Refining a minibinder against a bacterial DUF669 protein

The target is a bacterial protein containing a DUF669 domain. Its binding site spans a helix, several strands and nearby loops, mixing charged and polar side chains with a few hydrophobic ones. All structures and outcomes here are computed predictions, and none comes from an experiment.

Target sequence: MAYLNNFDANTVDPAQSFEALPAGKYIAAITESEMKPTKNNNGHYLQLTLDVLDGQYKGRKVWARLNLDNPNAQAVQIARGELSAICRAVGVMQPRDSVELHNLPLCIKVTCKKRGDTGEITNEIKGYEKKEAAFAAAPSVPAPQATNNTPPWQR

Starting binder, 87 residues: DDDYEKVLEKARKYIEENPSNYELFKKIYEKAKEEGDKKLYAGLANILVPFAKEMGDLYQEYNDIIIENDYNKKYLERGLKLFEELR

Co-folded model of the target and the binder:
Amino acid sequence: MAYLNNFDANTVDPAQSFEALPAGKYIAAITESEMKPTKNNNGHYLQLTLDVLDGQYKGRKVWARLNLDNPNAQAVQIARGELSAICRAVGVMQPRDSVELHNLPLCIKVTCKKRGDTGEITNEIKGYEKKEAAFAAAPSVPAPQATNNTPPWQR
Amino acid sequence: DDDYEKVLEKARKYIEENPSNYELFKKIYEKAKEEGDKKLYAGLANILVPFAKEMGDLYQEYNDIIIENDYNKKYLERGLKLFEELR
Repeated sequence: MAYLNNFDANTVDPAQSFEALPAGKYIAAITESEMKPTKNNNGHYLQLTLDVLDGQYKGRKVWARLNLDNPNAQAVQIARGELSAICRAVGVMQPRDSVELHNLPLCIKVTCKKRGDTGEITNEIKGYEKKEAAFAAAPSVPAPQATNNTPPWQR
Repeated sequence: DDDYEKVLEKARKYIEENPSNYELFKKIYEKAKEEGDKKLYAGLANILVPFAKEMGDLYQEYNDIIIENDYNKKYLERGLKLFEELR
């Protein structure tokens, strides 16, 4: 038995879950980035938060982790290719800091994948292109509206 | 570490010589996950990740695993040895 100290469910919005974004192309921008150490502290990865900027899913978030410093050189090559695609998509070819990539619109190609470990349907970014490749609805300034701001690997 | 890279390069060569070998590595990975053998499936994730995008496979899952368990030569070697026994 536990005391709830006058809890009133009418005054608290219930927790909600999000479905993954439908597969397709979206106009998005990087809004957050952080270089984080790998668990064993033998490398680092760049975590990116991307916000969808317009359309039906405006304000939704998608995440990517770029494994830029890792003992697995083959994995690093893949991550460097993704960073290069991002740089070309936003027109910043020699960023000295990941913040230089923030808030610059680009087109992302998103797919749905079922995680083998959880069964959860999540999104994966398959590609990064200049925003003109999307030919989407009229642009608008996004407002954050997601109730889940945690990447799938941190849930 | 050059020895870690040599093990990865040997696994890479198997897949490049015969792309169906990717699927055998993946089956070993899936079995290890079912059994909860984290060290083995993390080693296999290191082998699978460079090919996963071109195979249309779970790249982000493997990449996440190597971020969380990304340096383990011993378990990489264990995965490669098991592949060689099964092929």

The starting binder works mainly through helices 3 and 4. Helix 3 lies along the target from Asn72 to Glu82, while helix 4 brings acidic side chains to the target's Arg65 and Arg115. Each variant is compared with its parent, the best design so far.

The first variant, E5Q/K53Y, is superior by the score and becomes the parent. In binder helix 3, Lys53 forms a salt bridge with target Glu82. Tyr53 hydrogen-bonds to that glutamate instead and also rests against target Ile78, so it plausibly suits a spot that is part polar, part hydrophobic. Gln5 in helix 1 only grazes the target, though its contribution cannot be separated.

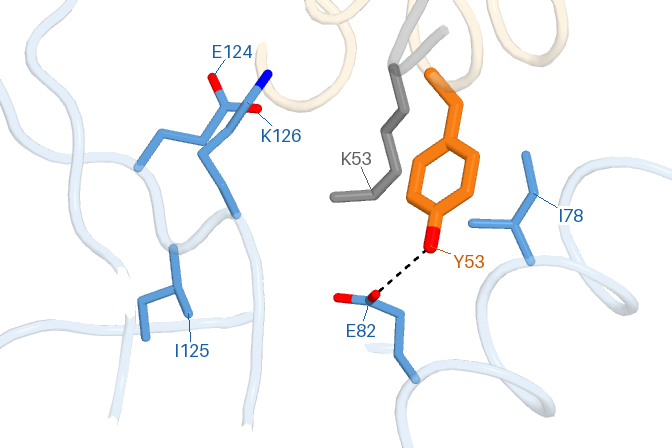
K53Y near target Ile78 and Glu82, with the old side chain in gray, the new one in orange and target residues in blue. Only one of the repeated predictions is pictured each time, with dashes for its possible hydrogen bonds; some don't hold up in repeat predictions, and the text doesn't count them.

Y53F/I67F is far inferior by the score, and no reliable complex is predicted. Phe53 lacks the hydroxyl that bonds to target Glu82. In helix 4, the parent's Ile67 nestles against target Tyr45, Arg65 and Asn67 while its backbone pairs with that of target Lys39. A phenyl ring may be too bulky there, but either replacement could be responsible.

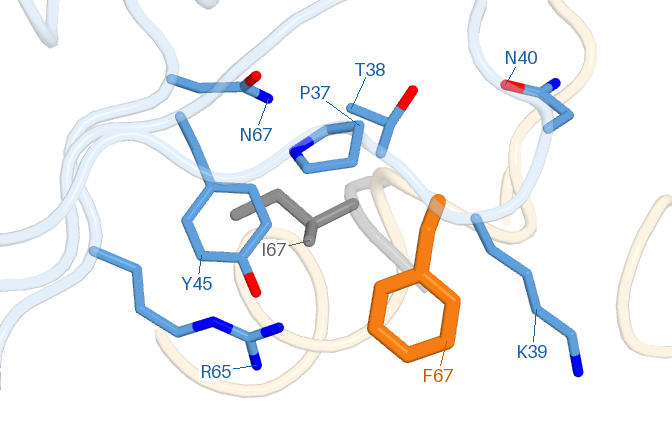
I67F overlaid on the parent's pose, among target Lys39, Tyr45, Arg65 and Asn67.

E61D/E68W also scores as far inferior, with no dependable placement on the target. Both replacements are in helix 4. The parent's Glu61 only brushes target Lys113, whereas its Glu68 forms a salt bridge with target Arg65. Trading that charge for a large neutral ring is a likely cost.

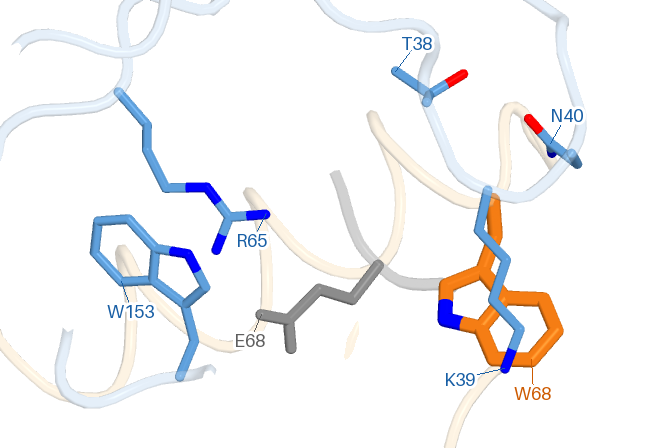
E68W overlaid on the parent's pose, near target Lys39, Arg65 and Trp153.

With N46H/V49A, both in helix 3, the score is again far inferior. His46 keeps the hydrogen bond to target Asn72 and adds one through its backbone. Ala49 gives up valine's faint touch on that residue, and binder Gly56 loses a backbone bond to target Lys126. These modest changes do not explain so large a drop.

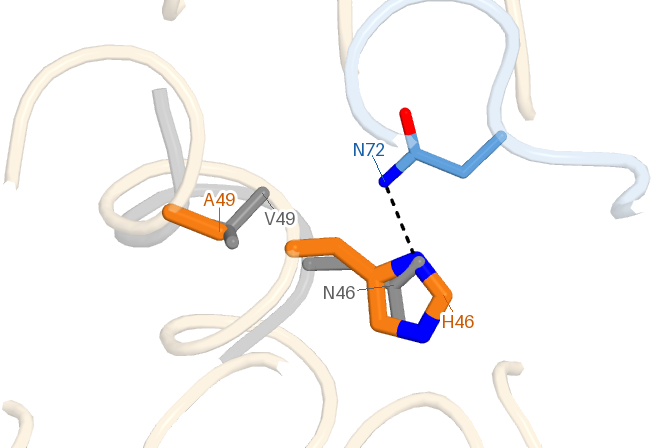
N46H and V49A beside target Asn72.

N46H/Y59A is far inferior to the parent too. His46 again bonds to target Asn72, while in helix 4 alanine removes the Tyr59 ring that lies against target Ile78. Lost hydrophobic contact may matter, though the histidine, shared with the previous variant, is also suspect.

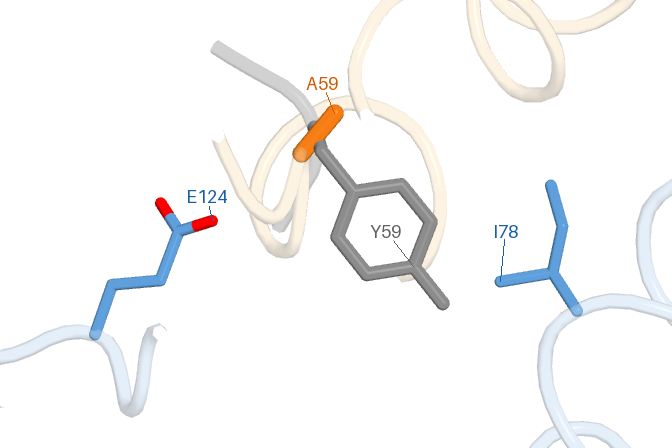
Y59A near target Ile78 and Glu124.

E9N/E68D proves superior by the score, and both replacements are carried forward. Asp68 keeps the salt bridge to target Arg65 with a shorter side chain. In helix 1, Asn9 just reaches target Gln74, where Glu9 has no lasting contact. The binder's Tyr4, Gln5 and Leu8 gain contacts with target Pro71, Ala73 and Asn72 respectively, while some contacts elsewhere lapse. A better seated helix 1 may explain the gain.

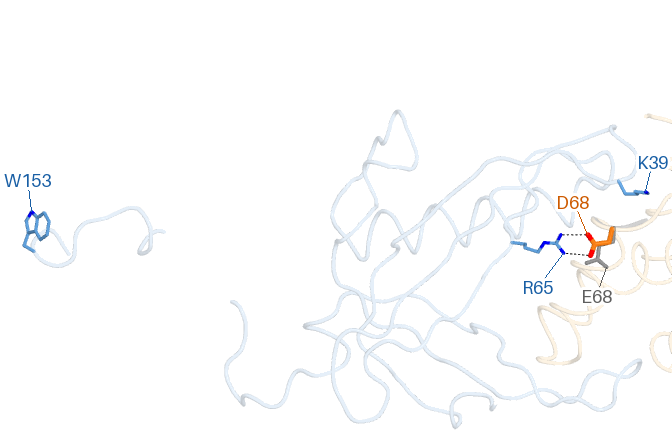
E68D near target Lys39, Arg65 and Trp153.

Against this new parent, N9D/E61L is far inferior and yields no trustworthy complex. The parent's Glu61 now hydrogen-bonds to the backbone of target Gly116, which a leucine side chain cannot do. That seems a likelier cause than the charge added at the lightly engaged position 9.

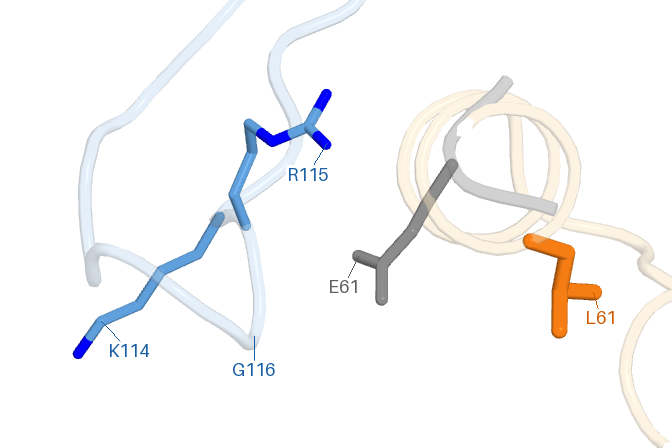
E61L overlaid on the parent's pose, beside target Lys114, Arg115 and Gly116.

The score puts G56Y/I67S far below the parent, and its position on the target is uncertain. Binder Gly56, in the loop between helices 3 and 4, bonds through its backbone to target Lys113, and tyrosine may crowd or strain that turn. Serine, meanwhile, removes most of the surface that Ile67 offers to target Tyr45 and its neighbors.

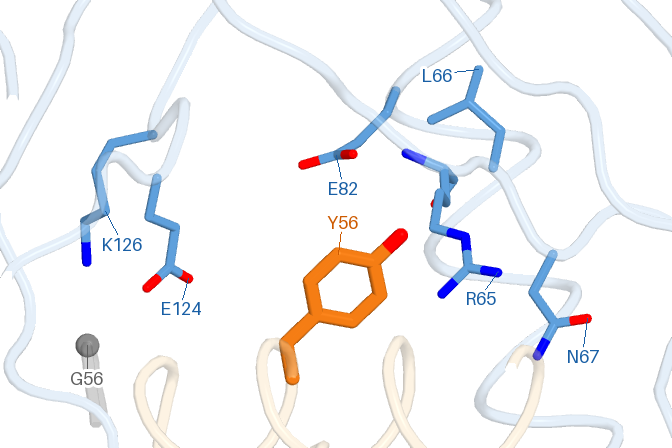
G56Y overlaid on the parent's pose, with target Glu82, Glu124 and Lys126.

E61D/I67D is far inferior as well, with no convincing bound arrangement. Asp61 keeps the charge but may be too short to reach the backbone of target Gly116. Asp67 puts a carboxylate where isoleucine provides nonpolar packing, probably a poor trade even with target Arg65 nearby.

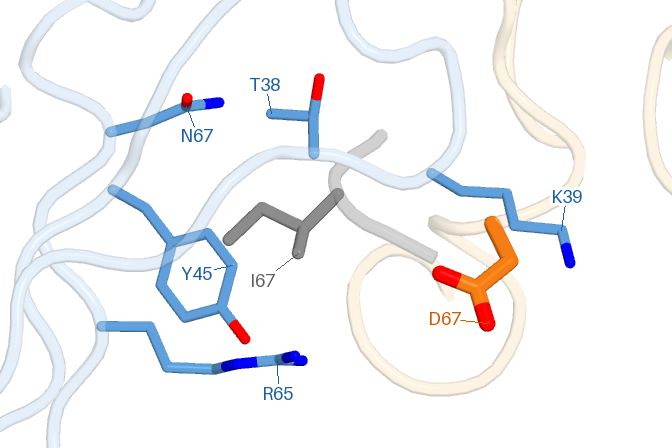
I67D overlaid on the parent's pose, among target Tyr45, Arg65 and Asn67.

For E61N/I67E, the score is likewise far inferior and the complex unresolved. Asn61 is shorter than glutamate and neutral, while Glu67 again brings charge to a packing position. The pattern suggests that the patch around target Tyr45 prefers a medium-sized aliphatic side chain, although Ile67 is never replaced alone.

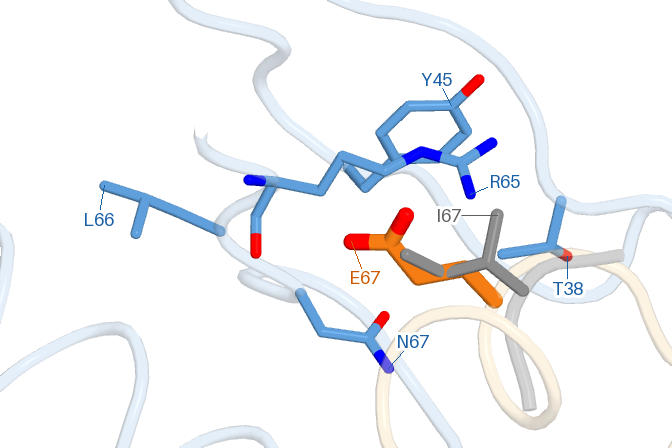
I67E overlaid on the parent's pose, near target Thr38, Tyr45, Arg65 and Asn67.

K33H/Y59R is inferior by the score. In helix 2, His33 turns a glancing contact into packing and a hydrogen bond to the backbone of target Asp117. Arg59 stays against target Ile78 and adds a salt bridge to target Glu82, but binder Tyr53 leaves Ile78 and engages target Glu124. The new polar contacts may not repay the disturbed packing.

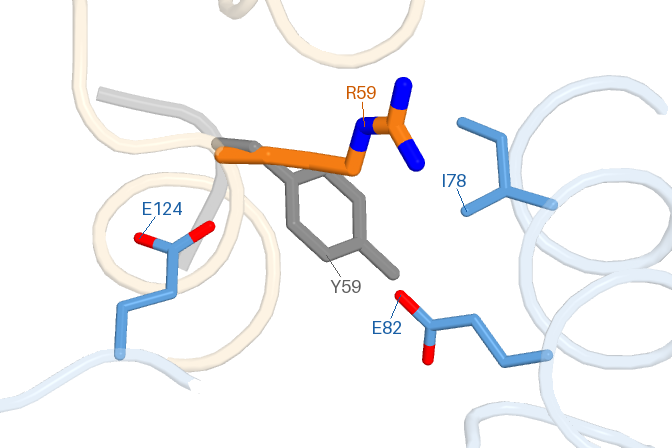
Y59R among target Ile78, Glu82 and Glu124.

L58G/Y75D comes out superior and takes over as the parent. Position 58, in the loop before helix 4, hardly meets the target as leucine or glycine, and position 75 in helix 5 has no steady contact either way. The loop's other contacts do change: binder Asp57 gains a salt bridge with target Lys113, and the backbone bond from binder Gly56 moves from that lysine to target Lys126. Glycine's flexibility may allow this, though Asp75 could also contribute.

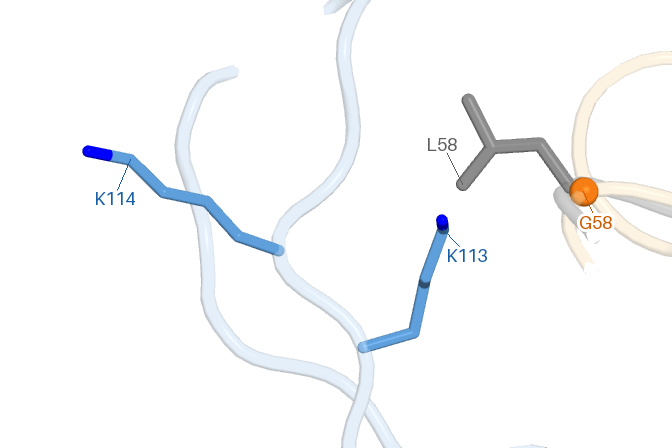
L58G beside target Lys113 and Lys114.

By the score, R12L/E61R is inferior. The parent's Glu61 lies against target Arg115 and bonds to the backbone of target Gly116 and Asp117, despite the aspartate's like charge. Arg61 loses all of this, and binder Tyr53 loses packing too. Leu12 in helix 1 sits more firmly on target Gln74 than arginine does, apparently without making up the difference.

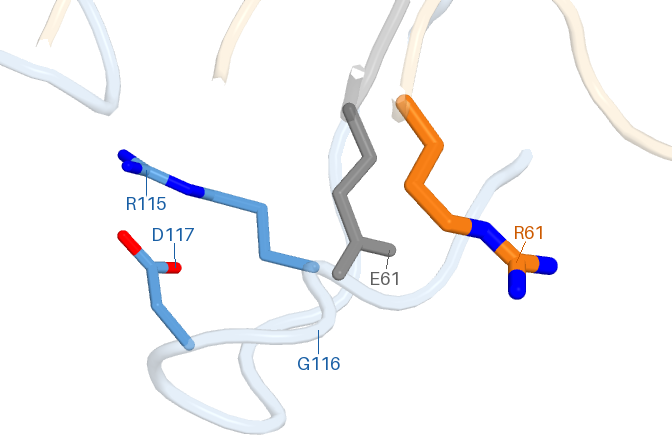
E61R near target Arg115, Gly116 and Asp117.

N46Q/D68E is also inferior to the parent. Gln46 retains the backbone bond to target Asn72 but loses the side-chain one, perhaps because it is too long. Glu68 keeps the salt bridge to target Arg65 and adds packing there. It also undoes part of an earlier gain, so either replacement may be at fault.

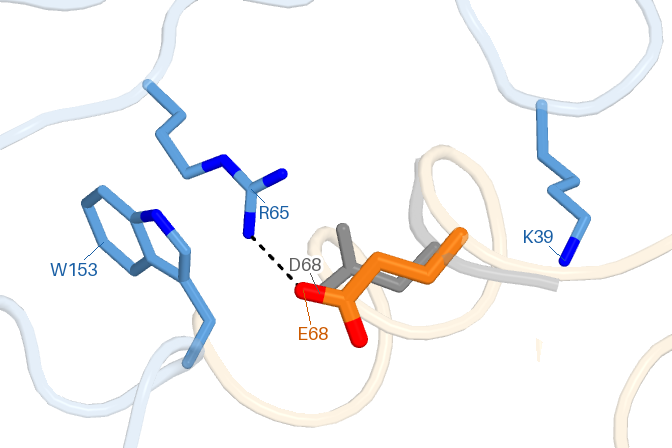
D68E near target Lys39, Arg65 and Trp153.

D1K/D57N scores about level with the parent, which stays. Lys1 drops a faint contact between the binder's N-terminus and target Pro71. Asn57 gives up the salt bridge to target Lys113, while binder Gln60 gains a bond to the backbone of target Asn123. The bridge therefore looks dispensable.

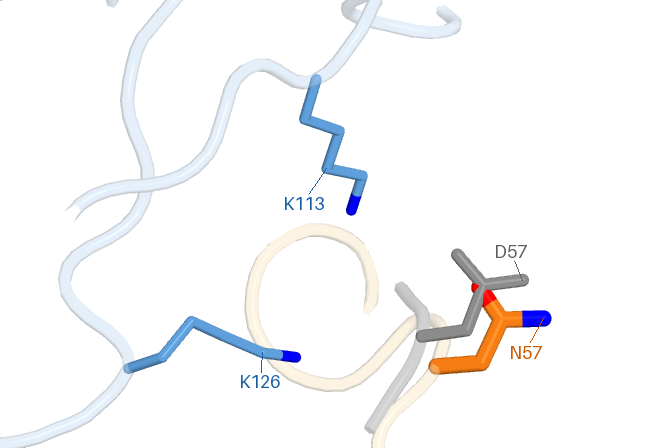
D57N near target Lys113 and Lys126.

M55N/Q60S leaves the score essentially unchanged and is not kept. At the end of helix 3, Asn55 loses methionine's contact with target Trp153, while Ser60 in helix 4 rests on target Glu124 as glutamine does. Neither original side chain appears essential.

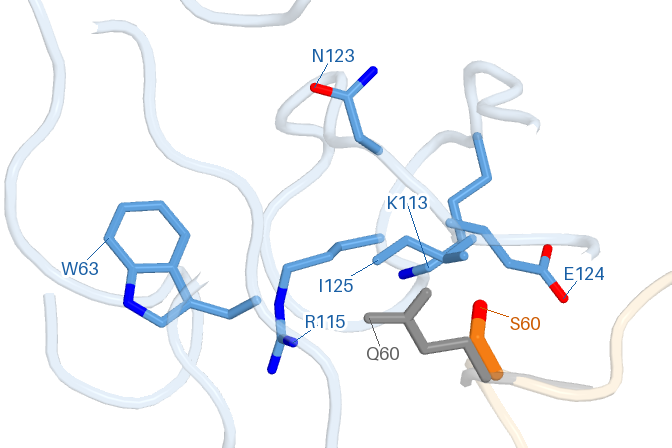
Q60S near target Lys113, Arg115, Asn123 and Glu124.

The best design overall carries E5Q/E9N/K53Y/L58G/E68D/Y75D. It is far superior to the start by the score, and its interface is predicted with confidence.

Final sequence: DDDYQKVLNKARKYIEENPSNYELFKKIYEKAKEEGDKKLYAGLANILVPFAYEMGDGYQEYNDIIIDNDYNKKDLERGLKLFEELR

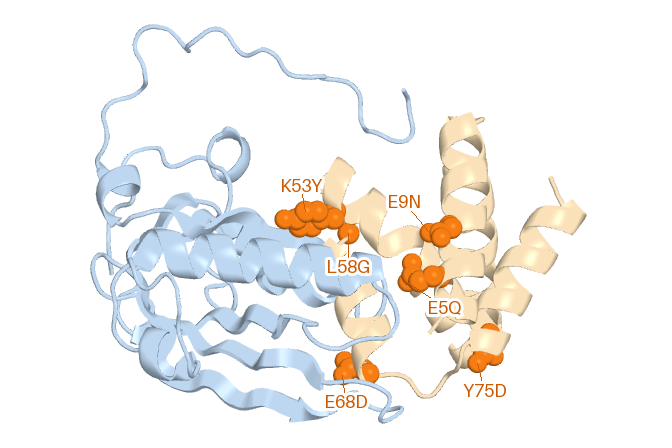
The final complex, with the target in pale blue, the binder in pale orange and side chains that differ from the start as orange spheres.

Because replacements come in pairs, the lessons for single positions are inferences. In binder helix 4, the predictions favor Ile67 against target Tyr45, Arg65 and Asn67, aspartates at 64 and 68 facing the target's arginines, and a glutamate at 61 to reach the backbone of target Gly116 and Asp117. They favor binder tyrosines at 53 and 59 over target Ile78, with the first bonding to target Glu82, and a short amide at 46 for target Asn72. A flexible glycine at binder position 58 may help, while 55, 57 and 60 seem tolerant of small polar residues.

The predictions argue against aromatic, small polar or acidic residues at binder position 67, a bulky ring at 56 or 68, and giving up Glu61, Asn46 or either of those tyrosines. Preserving this mix of snug packing and well-placed polar groups appears to matter more than adding contacts.